# Mutations in a minibinder against PqqD

The target is the pyrroloquinoline quinone biosynthesis peptide chaperone PqqD from Burkholderiales.

Target sequence: MNTALPLLSEHLRMRYEPAHAVWMLFLPDGVMKLNDSAAEIIRRCDGRHTVQAIVNELEELFETSGIATQVQTLIDEGTRRGWLV

Starting binder sequence: MFWEKLRELFERKGLAEDYEAFKRDLEREIREVVERFRRGETDEEEFYDDAWDAFYRNLLEFILDKGAEEIRDPALFAAFREFVEELYEEAAR

Predicted complex (target, then binder):
Amino acid sequence: MNTALPLLSEHLRMRYEPAHAVWMLFLPDGVMKLNDSAAEIIRRCDGRHTVQAIVNELEELFETSGIATQVQTLIDEGTRRGWLV
Amino acid sequence: MFWEKLRELFERKGLAEDYEAFKRDLEREIREVVERFRRGETDEEEFYDDAWDAFYRNLLEFILDKGAEEIRDPALFAAFREFVEELYEEAAR
Repeated sequence: MNTALPLLSEHLRMRYEPAHAVWMLFLPDGVMKLNDSAAEIIRRCDGRHTVQAIVNELEELFETSGIATQVQTLIDEGTRRGWLV
Repeated sequence: MFWEKLRELFERKGLAEDYEAFKRDLEREIREVVERFRRGETDEEEFYDDAWDAFYRNLLEFILDKGAEEIRDPALFAAFREFVEELYEEAAR
């Protein structure tokens, strides 16, 4: 099913670790470090943002443009890996 | 069993000499989780949350100290789940 409102899987948790200034993704069989751009995109995958809304928010927040492909690519990969539903 | 799987992870990474210190720190934190529960300071949900937090946080420190990006080990994590379930059953008696 094609998802218009990406959502982080209930089996994963995202957590910010302030002592190391890094976002982490906690999985049922592991733990991994997220780079900052991936973290900003995944934080917004709450089932209430379209991909375009995520793009619009991030372009506004960082005063930039042209990131739609990057955002879509990450969401497609996260969906393929089972991070997003 | 959890501790054996944990030692195997450290051996696979070439870090066998770091295992004893990691185990000591994790055991201490897990003991504190059990003690708080036994004193009635936490409930069942908090017990499991606290135990998993201790495990994840110690693995995070390990990842960051060694410059790794991730740890994926289904057998280790399954063993920890069983270990925590056994600890809860003992503490709840």

All structures and mutation effects described here are inferred from computational predictions rather than measured.

## D73Q

Binder loop residue D73 shares a backbone hydrogen bond with target D29. Computed against the starting design, which is the first baseline, D73Q is negative for binding. The mutant has no reliable pose and is dropped. Glutamine could make the same backbone bond, so aspartate may help by shaping the loop.

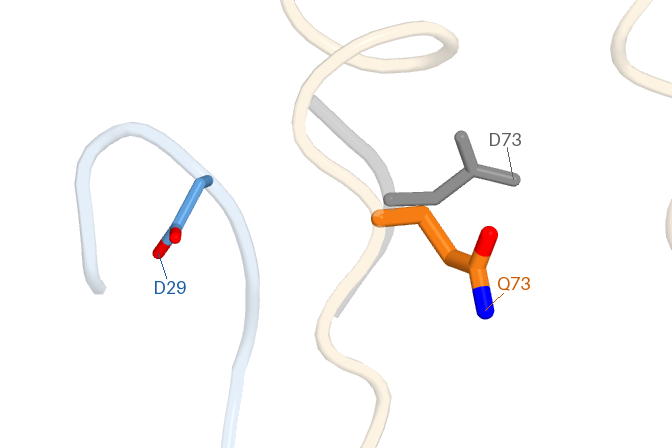
D73Q beside target D29, with the old side chain gray, the new one orange and the target blue. These views use one predicted model apiece and draw its polar contacts as dashes; the text goes by what most predictions agree on, which may be fewer bonds.

## D53L, L64F, E70K and R81M

Binder D53 forms a salt bridge with target R15, while L64, E70 and, faintly, R81 touch target H20, M32 and P28, respectively. The predicted verdict is greatly reduced binding. No dependable pose emerges, and the lost charge pair is only one possible cause.

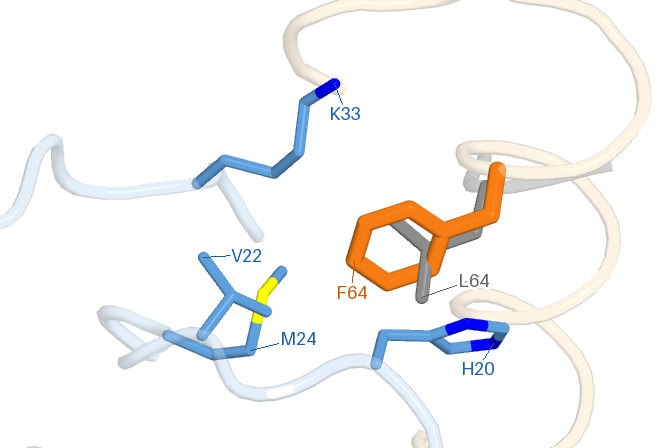
L64F with target H20, V22, M24 and K33.

## D53E, L60K, D73L and P74R

Binder D53 pairs with target R15, L60 rests against target E17 and M24, and D73 and P74 meet target D29. In simulations, this mutant binds far less favorably than the baseline. Its placement is uncertain, though replacing D73, already costly with glutamine, may contribute.

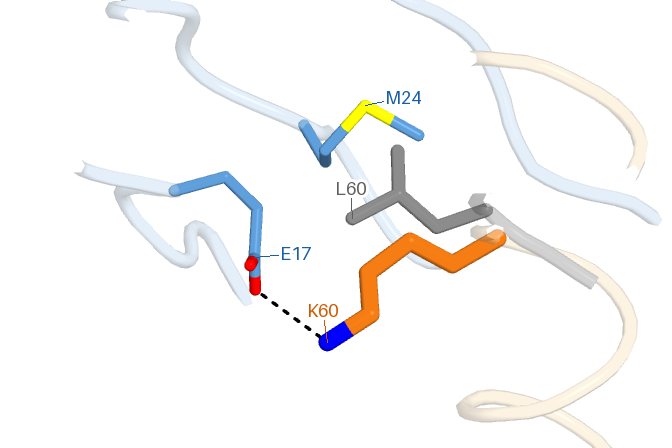
L60K with target E17 and M24.

## D53R, L59Y, E61D and I71F

Binder D53 pairs with target R15, L59 and E61 graze target V31 and H20, and the I71 backbone bonds to target V31. After these mutations, the binder is expected to bind much more loosely. The new contacts are unresolved, but R53 could repel target R15.

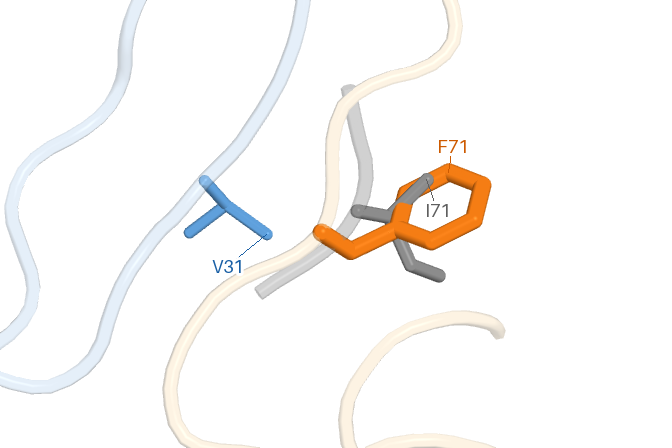
I71F with target V31.

## L59Y, L60W, R72N and F77R

Binder L59 and L60 lie over target V31, E17 and M24; R72 pairs with target D29, and F77 covers target P28 through G30. The computed effect is strongly negative for binding. No pose is trustworthy, so crowding by the new rings and loss of the salt bridge remain conjectures.

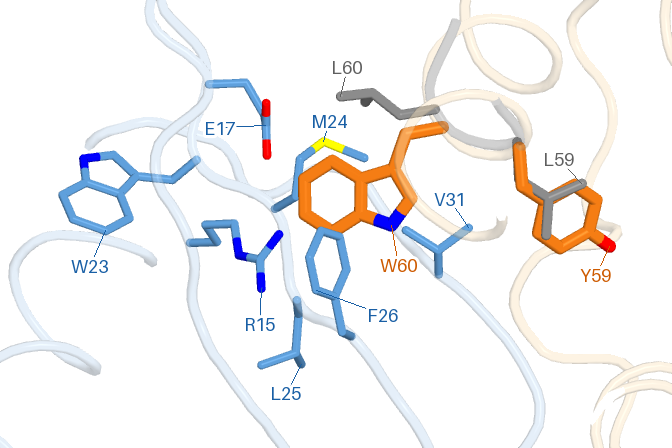
L60W and L59Y, overlaid on the earlier pose, with target R15, E17, M24, F26 and V31.

## L64Y, E69D, E70I and R81A

Binder L64, E70 and, marginally, R81 contact target H20, M32 and P28, while the E69 backbone bonds to target K33. The modelled verdict is sharply reduced binding. Without a credible pose, the contacts cannot explain the loss.

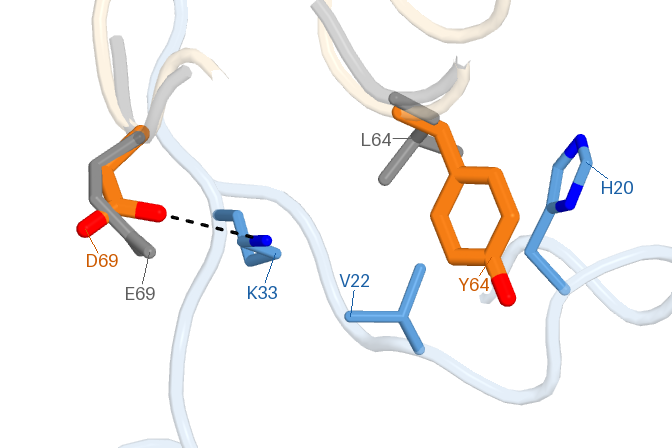
E69D and L64Y with target H20, V22 and K33.

## Y56K, E61Q, L64F and E70S

Binder Y56 lies against target F26 and hydrogen-bonds to the target L27 backbone. L64 and, lightly, E61 meet target H20, and E70 meets target M32. The simulated mutant binds far less favorably than the baseline. Its pose is unclear, but lysine may be a poor substitute for the Y56 ring and hydroxyl.

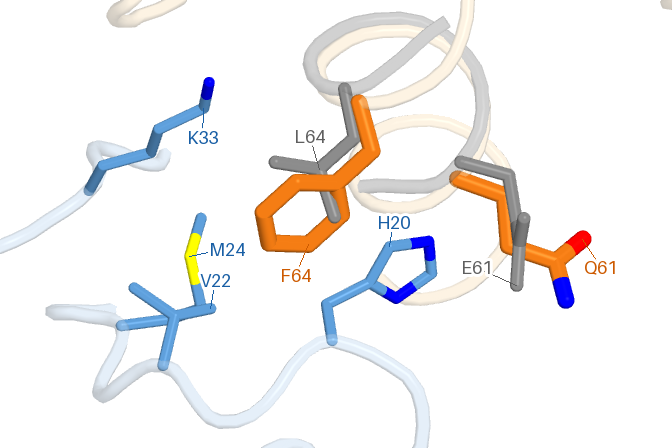
L64F and E61Q with target H20, V22, M24 and K33.

## Y56F, L64N, R72N and R81F

Binder Y56 engages target F26 and L27, L64 touches target H20, R72 pairs with target D29, and R81 skims target P28. With these mutations, binding is predicted to be much looser. No firm pose results; the missing tyrosine hydroxyl is among several plausible causes.

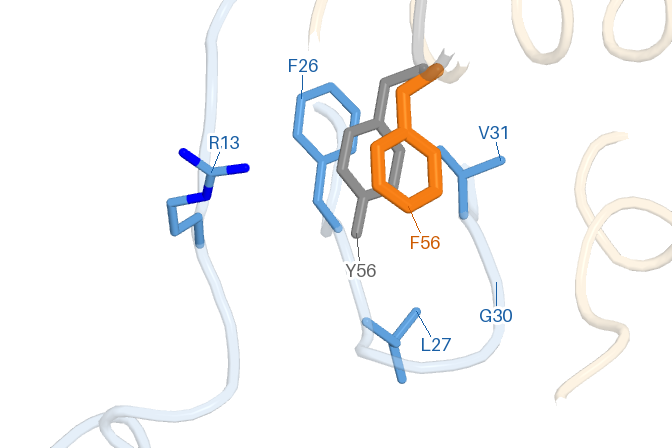
Y56F, overlaid on the earlier pose, with target R13, F26, L27, G30 and V31.

## D53A, L59N, L64F and I71L

Binder D53 and L64 contact target R15 and H20, while L59 grazes target V31 and I71 bonds to its backbone. Computed against the baseline, the set is strongly negative for binding. The binder cannot be placed reliably, and no single mutation can be blamed.

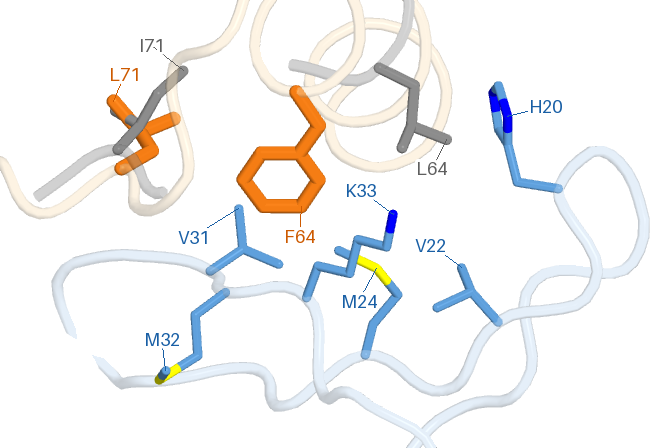
L64F and I71L with target H20, V22, M24 and V31 through K33.

## E69Q

Binder loop residue E69 shares a backbone hydrogen bond with target K33. The predicted verdict is essentially unchanged binding, so the starting design remains the baseline. Q69 keeps the bond, and binder R72 gains contact with target L27. The charge at 69 seems dispensable, as expected for a main-chain interaction.

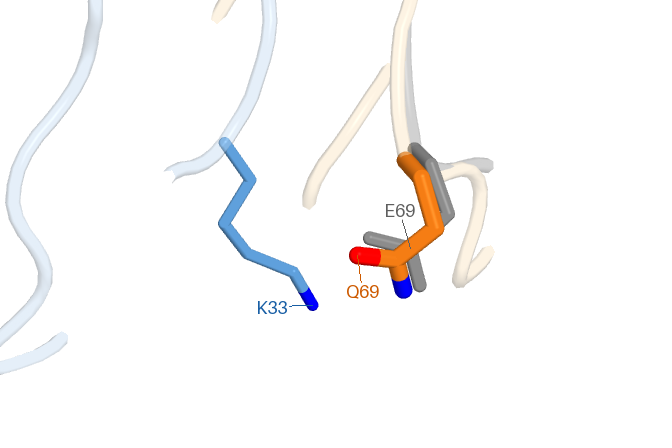
E69Q with target K33.

## E61D, E70D, D73L and R81K

Binder E61 and R81 brush target H20 and P28, E70 rests on target M32, and D73 bonds to the target D29 backbone. In simulations, the mutant binds far less favorably than the baseline. Its contacts are uncertain. Three mutations conserve charge, making D73L a reasonable but unproven suspect.

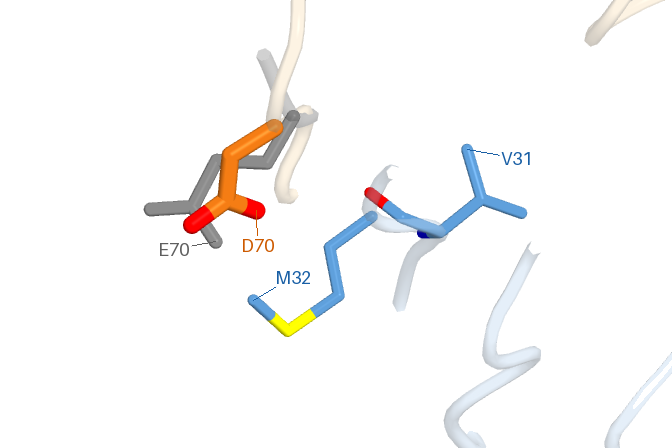
E70D with target V31 and M32.

## L60N

L60, in binder helix 3, lies against target strand residues E17 and M24. After L60N, the binder is predicted to bind more tightly, and this mutant becomes the baseline.

N60 keeps both contacts, hydrogen-bonds to target E17 and reaches target F26. Binder Y56 also gains target V31, and L64 gains target V22 and M24. A compact polar side chain probably suits the neighboring carboxylate better than leucine, which cannot donate a side-chain hydrogen bond.

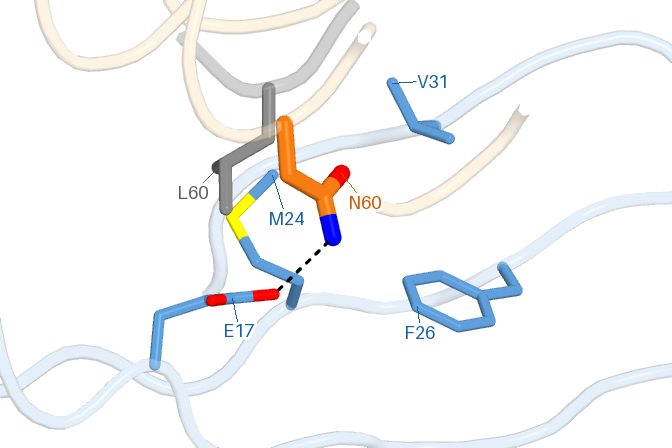
L60N with target E17, M24, F26 and V31.

## N60S, E61R, A68L and I71F

Binder N60 contacts target E17, M24 and F26, and strand residue I71 bonds to the target V31 backbone. E61 and A68 have no steady partners. The computed effect is strongly positive for binding, and all four mutations enter the baseline.

S60 keeps only target M24, while R61 now meets target E17. F71 retains the backbone bond, L68 makes no lasting contact, and binder L59 settles against target V31. Serine may let the helix sit closer, and arginine may complement the acidic target E17, but neither effect is isolated.

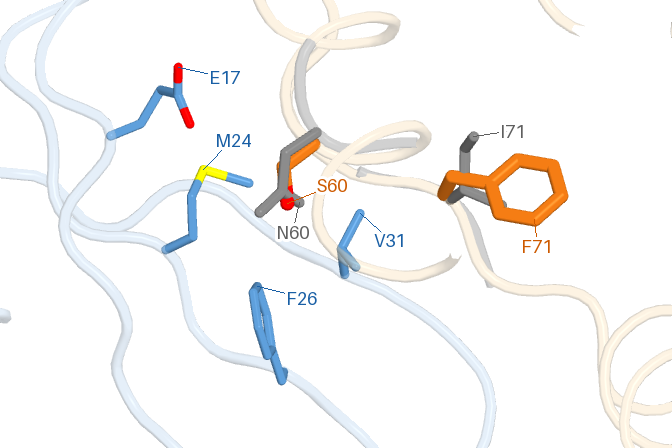
N60S and I71F with target E17, M24, F26 and V31.

## Y56G

Binder Y56 now lies against target F26 and V31 while bonding to the target L27 backbone. The predicted verdict on Y56G is greatly reduced binding. No convincing pose remains, probably because glycine removes both packing and hydrogen bonding. Its flexibility may also weaken the helix.

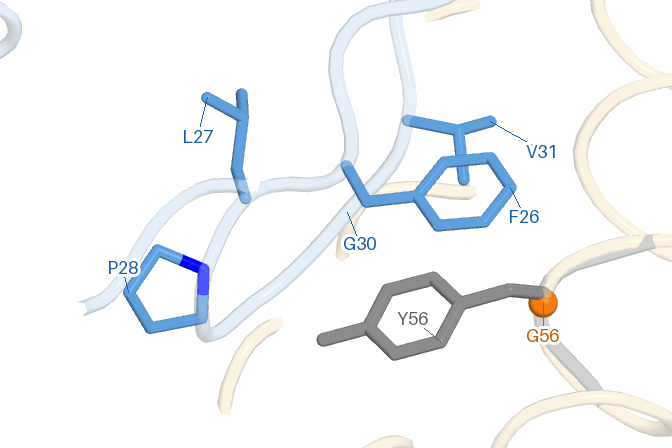
Y56G, overlaid on the earlier pose, with target F26, L27, P28, G30 and V31.

## D53A, L64F, D65P and E69D

Binder L64 nestles among target E17, H20, V22, M24 and K33. D53 grazes target R15, D65 hydrogen-bonds to target H20, and E69 holds target K33 by a backbone bond and a salt bridge. The simulated mutant binds far less favorably than the baseline.

A53 and D69 keep their predecessors' contacts, but P65 touches target H20 without the hydrogen bond. F64 shifts to target M24 and V31 through K33, while binder I63 loses target M24 and V31. The ring may displace I63, and proline may distort the helix.

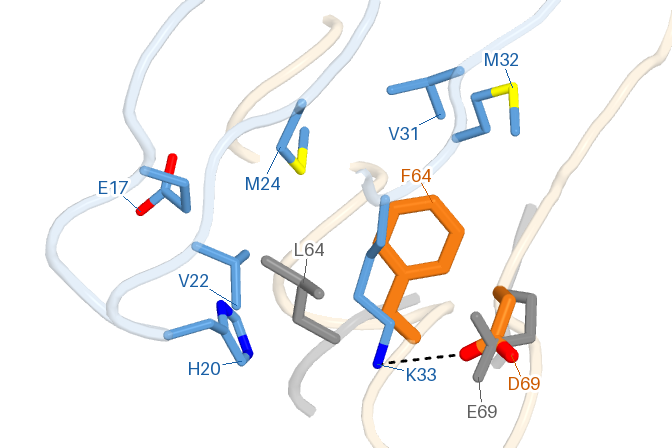
L64F and E69D with target E17, H20, V22, M24 and V31 through K33.

## S60L, F62Y, F71I and P74A

Binder S60 touches target M24, F71 bonds to the target V31 backbone, P74 rests on target D29, and F62 has no steady partner. After these mutations, the binder is expected to bind much more loosely.

L60 regains target E17, I71 keeps the backbone bond, A74 only grazes target D29, and Y62 stays uninvolved. Binder Y56 loses target V31, and I63 and L64 lose target M24. This partly reverses the gains from L60N, suggesting that leucine at 60 hinders its neighbors' packing.

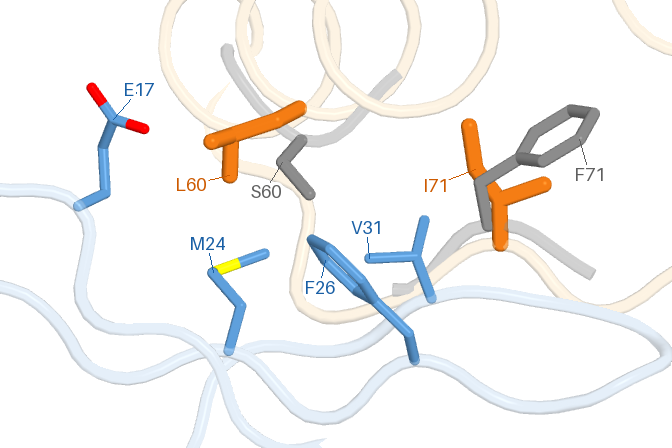
S60L and F71I with target E17, M24, F26 and V31.

## D49N, R57M, E70S and P74H

Binder D49 and R57 lack steady contacts, while E70 and P74 touch target M32 and D29. Computed against the baseline, the set is positive for binding and is carried forward.

M57 reaches target E17 and F26, S70 retains target M32, H74 skims target D29, and N49 remains uninvolved. Binder E69 trades its salt bridge with target K33 for packing, and I63 and F77 lose target M24 and P28, respectively. Flexible, nonpolar methionine against the aromatic ring may outweigh these losses, though it is not tested alone.

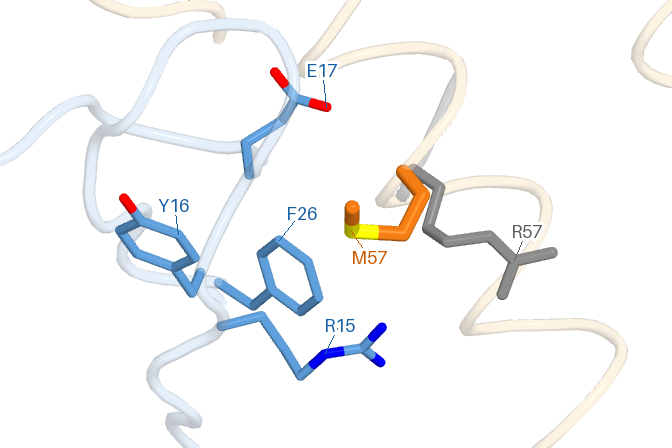
R57M with target R15, Y16, E17 and F26.

## Y56Q, E69D, F71L and R72S

Binder Y56 engages target F26, L27 and V31. E69 and F71 bond to the target backbone at K33 and V31, and R72 touches target L27 and pairs with target D29. The predicted verdict is roughly unchanged binding, and the baseline stays.

Q56 preserves tyrosine's contacts and adds hydrogen bonds to target R13 and the target G30 backbone. D69 and L71 keep their backbone bonds. S72 loses the salt bridge, and binder L59 and I63 leave target V31, but H74 now hydrogen-bonds to target D29. The gains and losses may cancel.

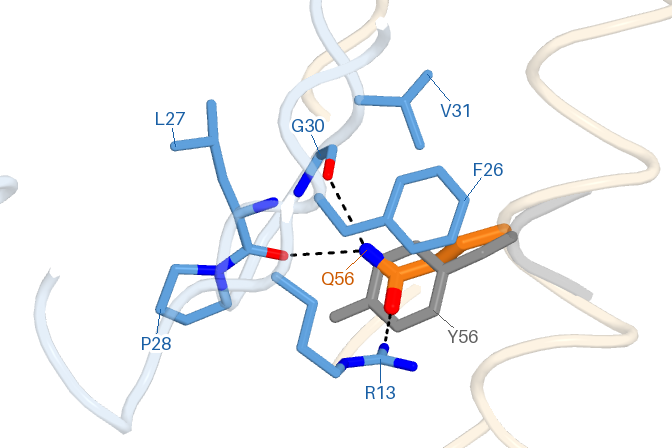
Y56Q with target R13, F26, L27, G30 and V31.

## Y56F, I63R, L64V and E69D

Binder Y56 bonds to target L27 and, like I63, touches target V31. L64 fills the patch around target V22 and M24, and E69 holds target K33. In simulations, this mutant binds far less favorably than the baseline. Its pose is unresolved; possible causes include the lost hydroxyl, a charge beside nonpolar target V31, and valine's shorter reach.

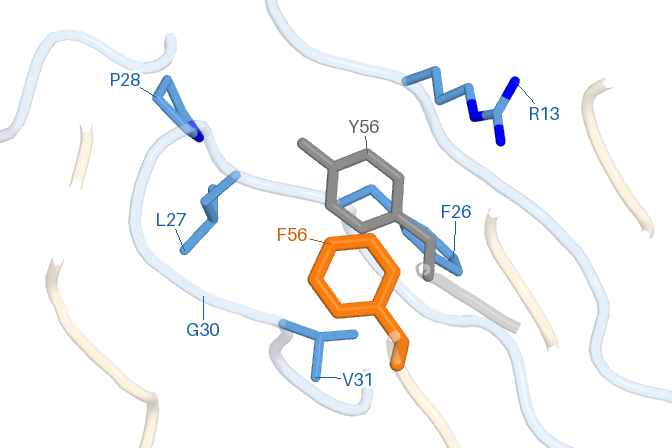
Y56F with target R13, F26, L27, G30 and V31.

## The final design and what PqqD wants

The best design carries D49N, R57M, L60S, E61R, A68L, E70S, I71F and P74H. It has a confidently modelled interface and is predicted to bind far better than the start.

Final sequence: MFWEKLRELFERKGLAEDYEAFKRDLEREIREVVERFRRGETDEEEFYNDAWDAFYMNLSRFILDKGLESFRDHALFAAFREFVEELYEEAAR

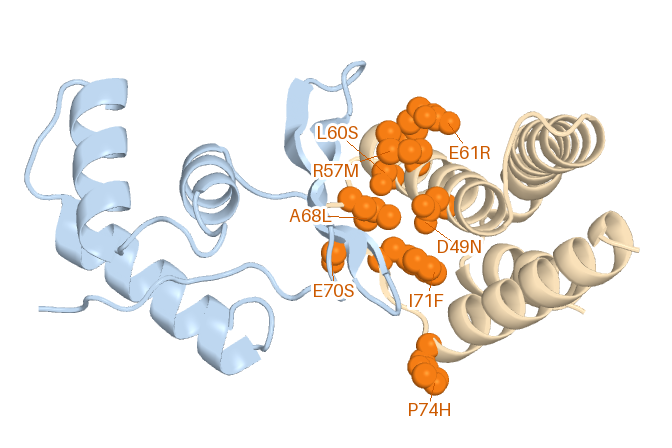
The final complex, with the target pale blue, the binder pale orange and the mutated side chains as orange spheres.

The predictions favor a helix laid across the target's strands, beside a segment whose backbone at binder positions 69, 71 and 73 bonds to target K33, V31 and D29. Side chains at 69 through 72 allow some variation, whereas aspartate is preferred at 73.

On the helix, position 56 appears to need both packing against target F26 and a hydrogen bond to target L27, which tyrosine supplies and glutamine may match. Position 60 favors a small, neutral polar residue. Methionine at 57 and arginine at 61 suit the surface around target E17, although their support comes only from combined mutations. The favored design also keeps aliphatic L59, I63 and L64 over target V31, M24 and V22, acidic D53 by target R13 and R15, and D65 by target H20.

The predictions argue most directly against glycine at 56, leucine at 60 and glutamine at 73. More tentatively, they discourage phenylalanine at 56, arginine at 63, proline at 65 and replacement of D53 or L64, each seen only alongside other mutations.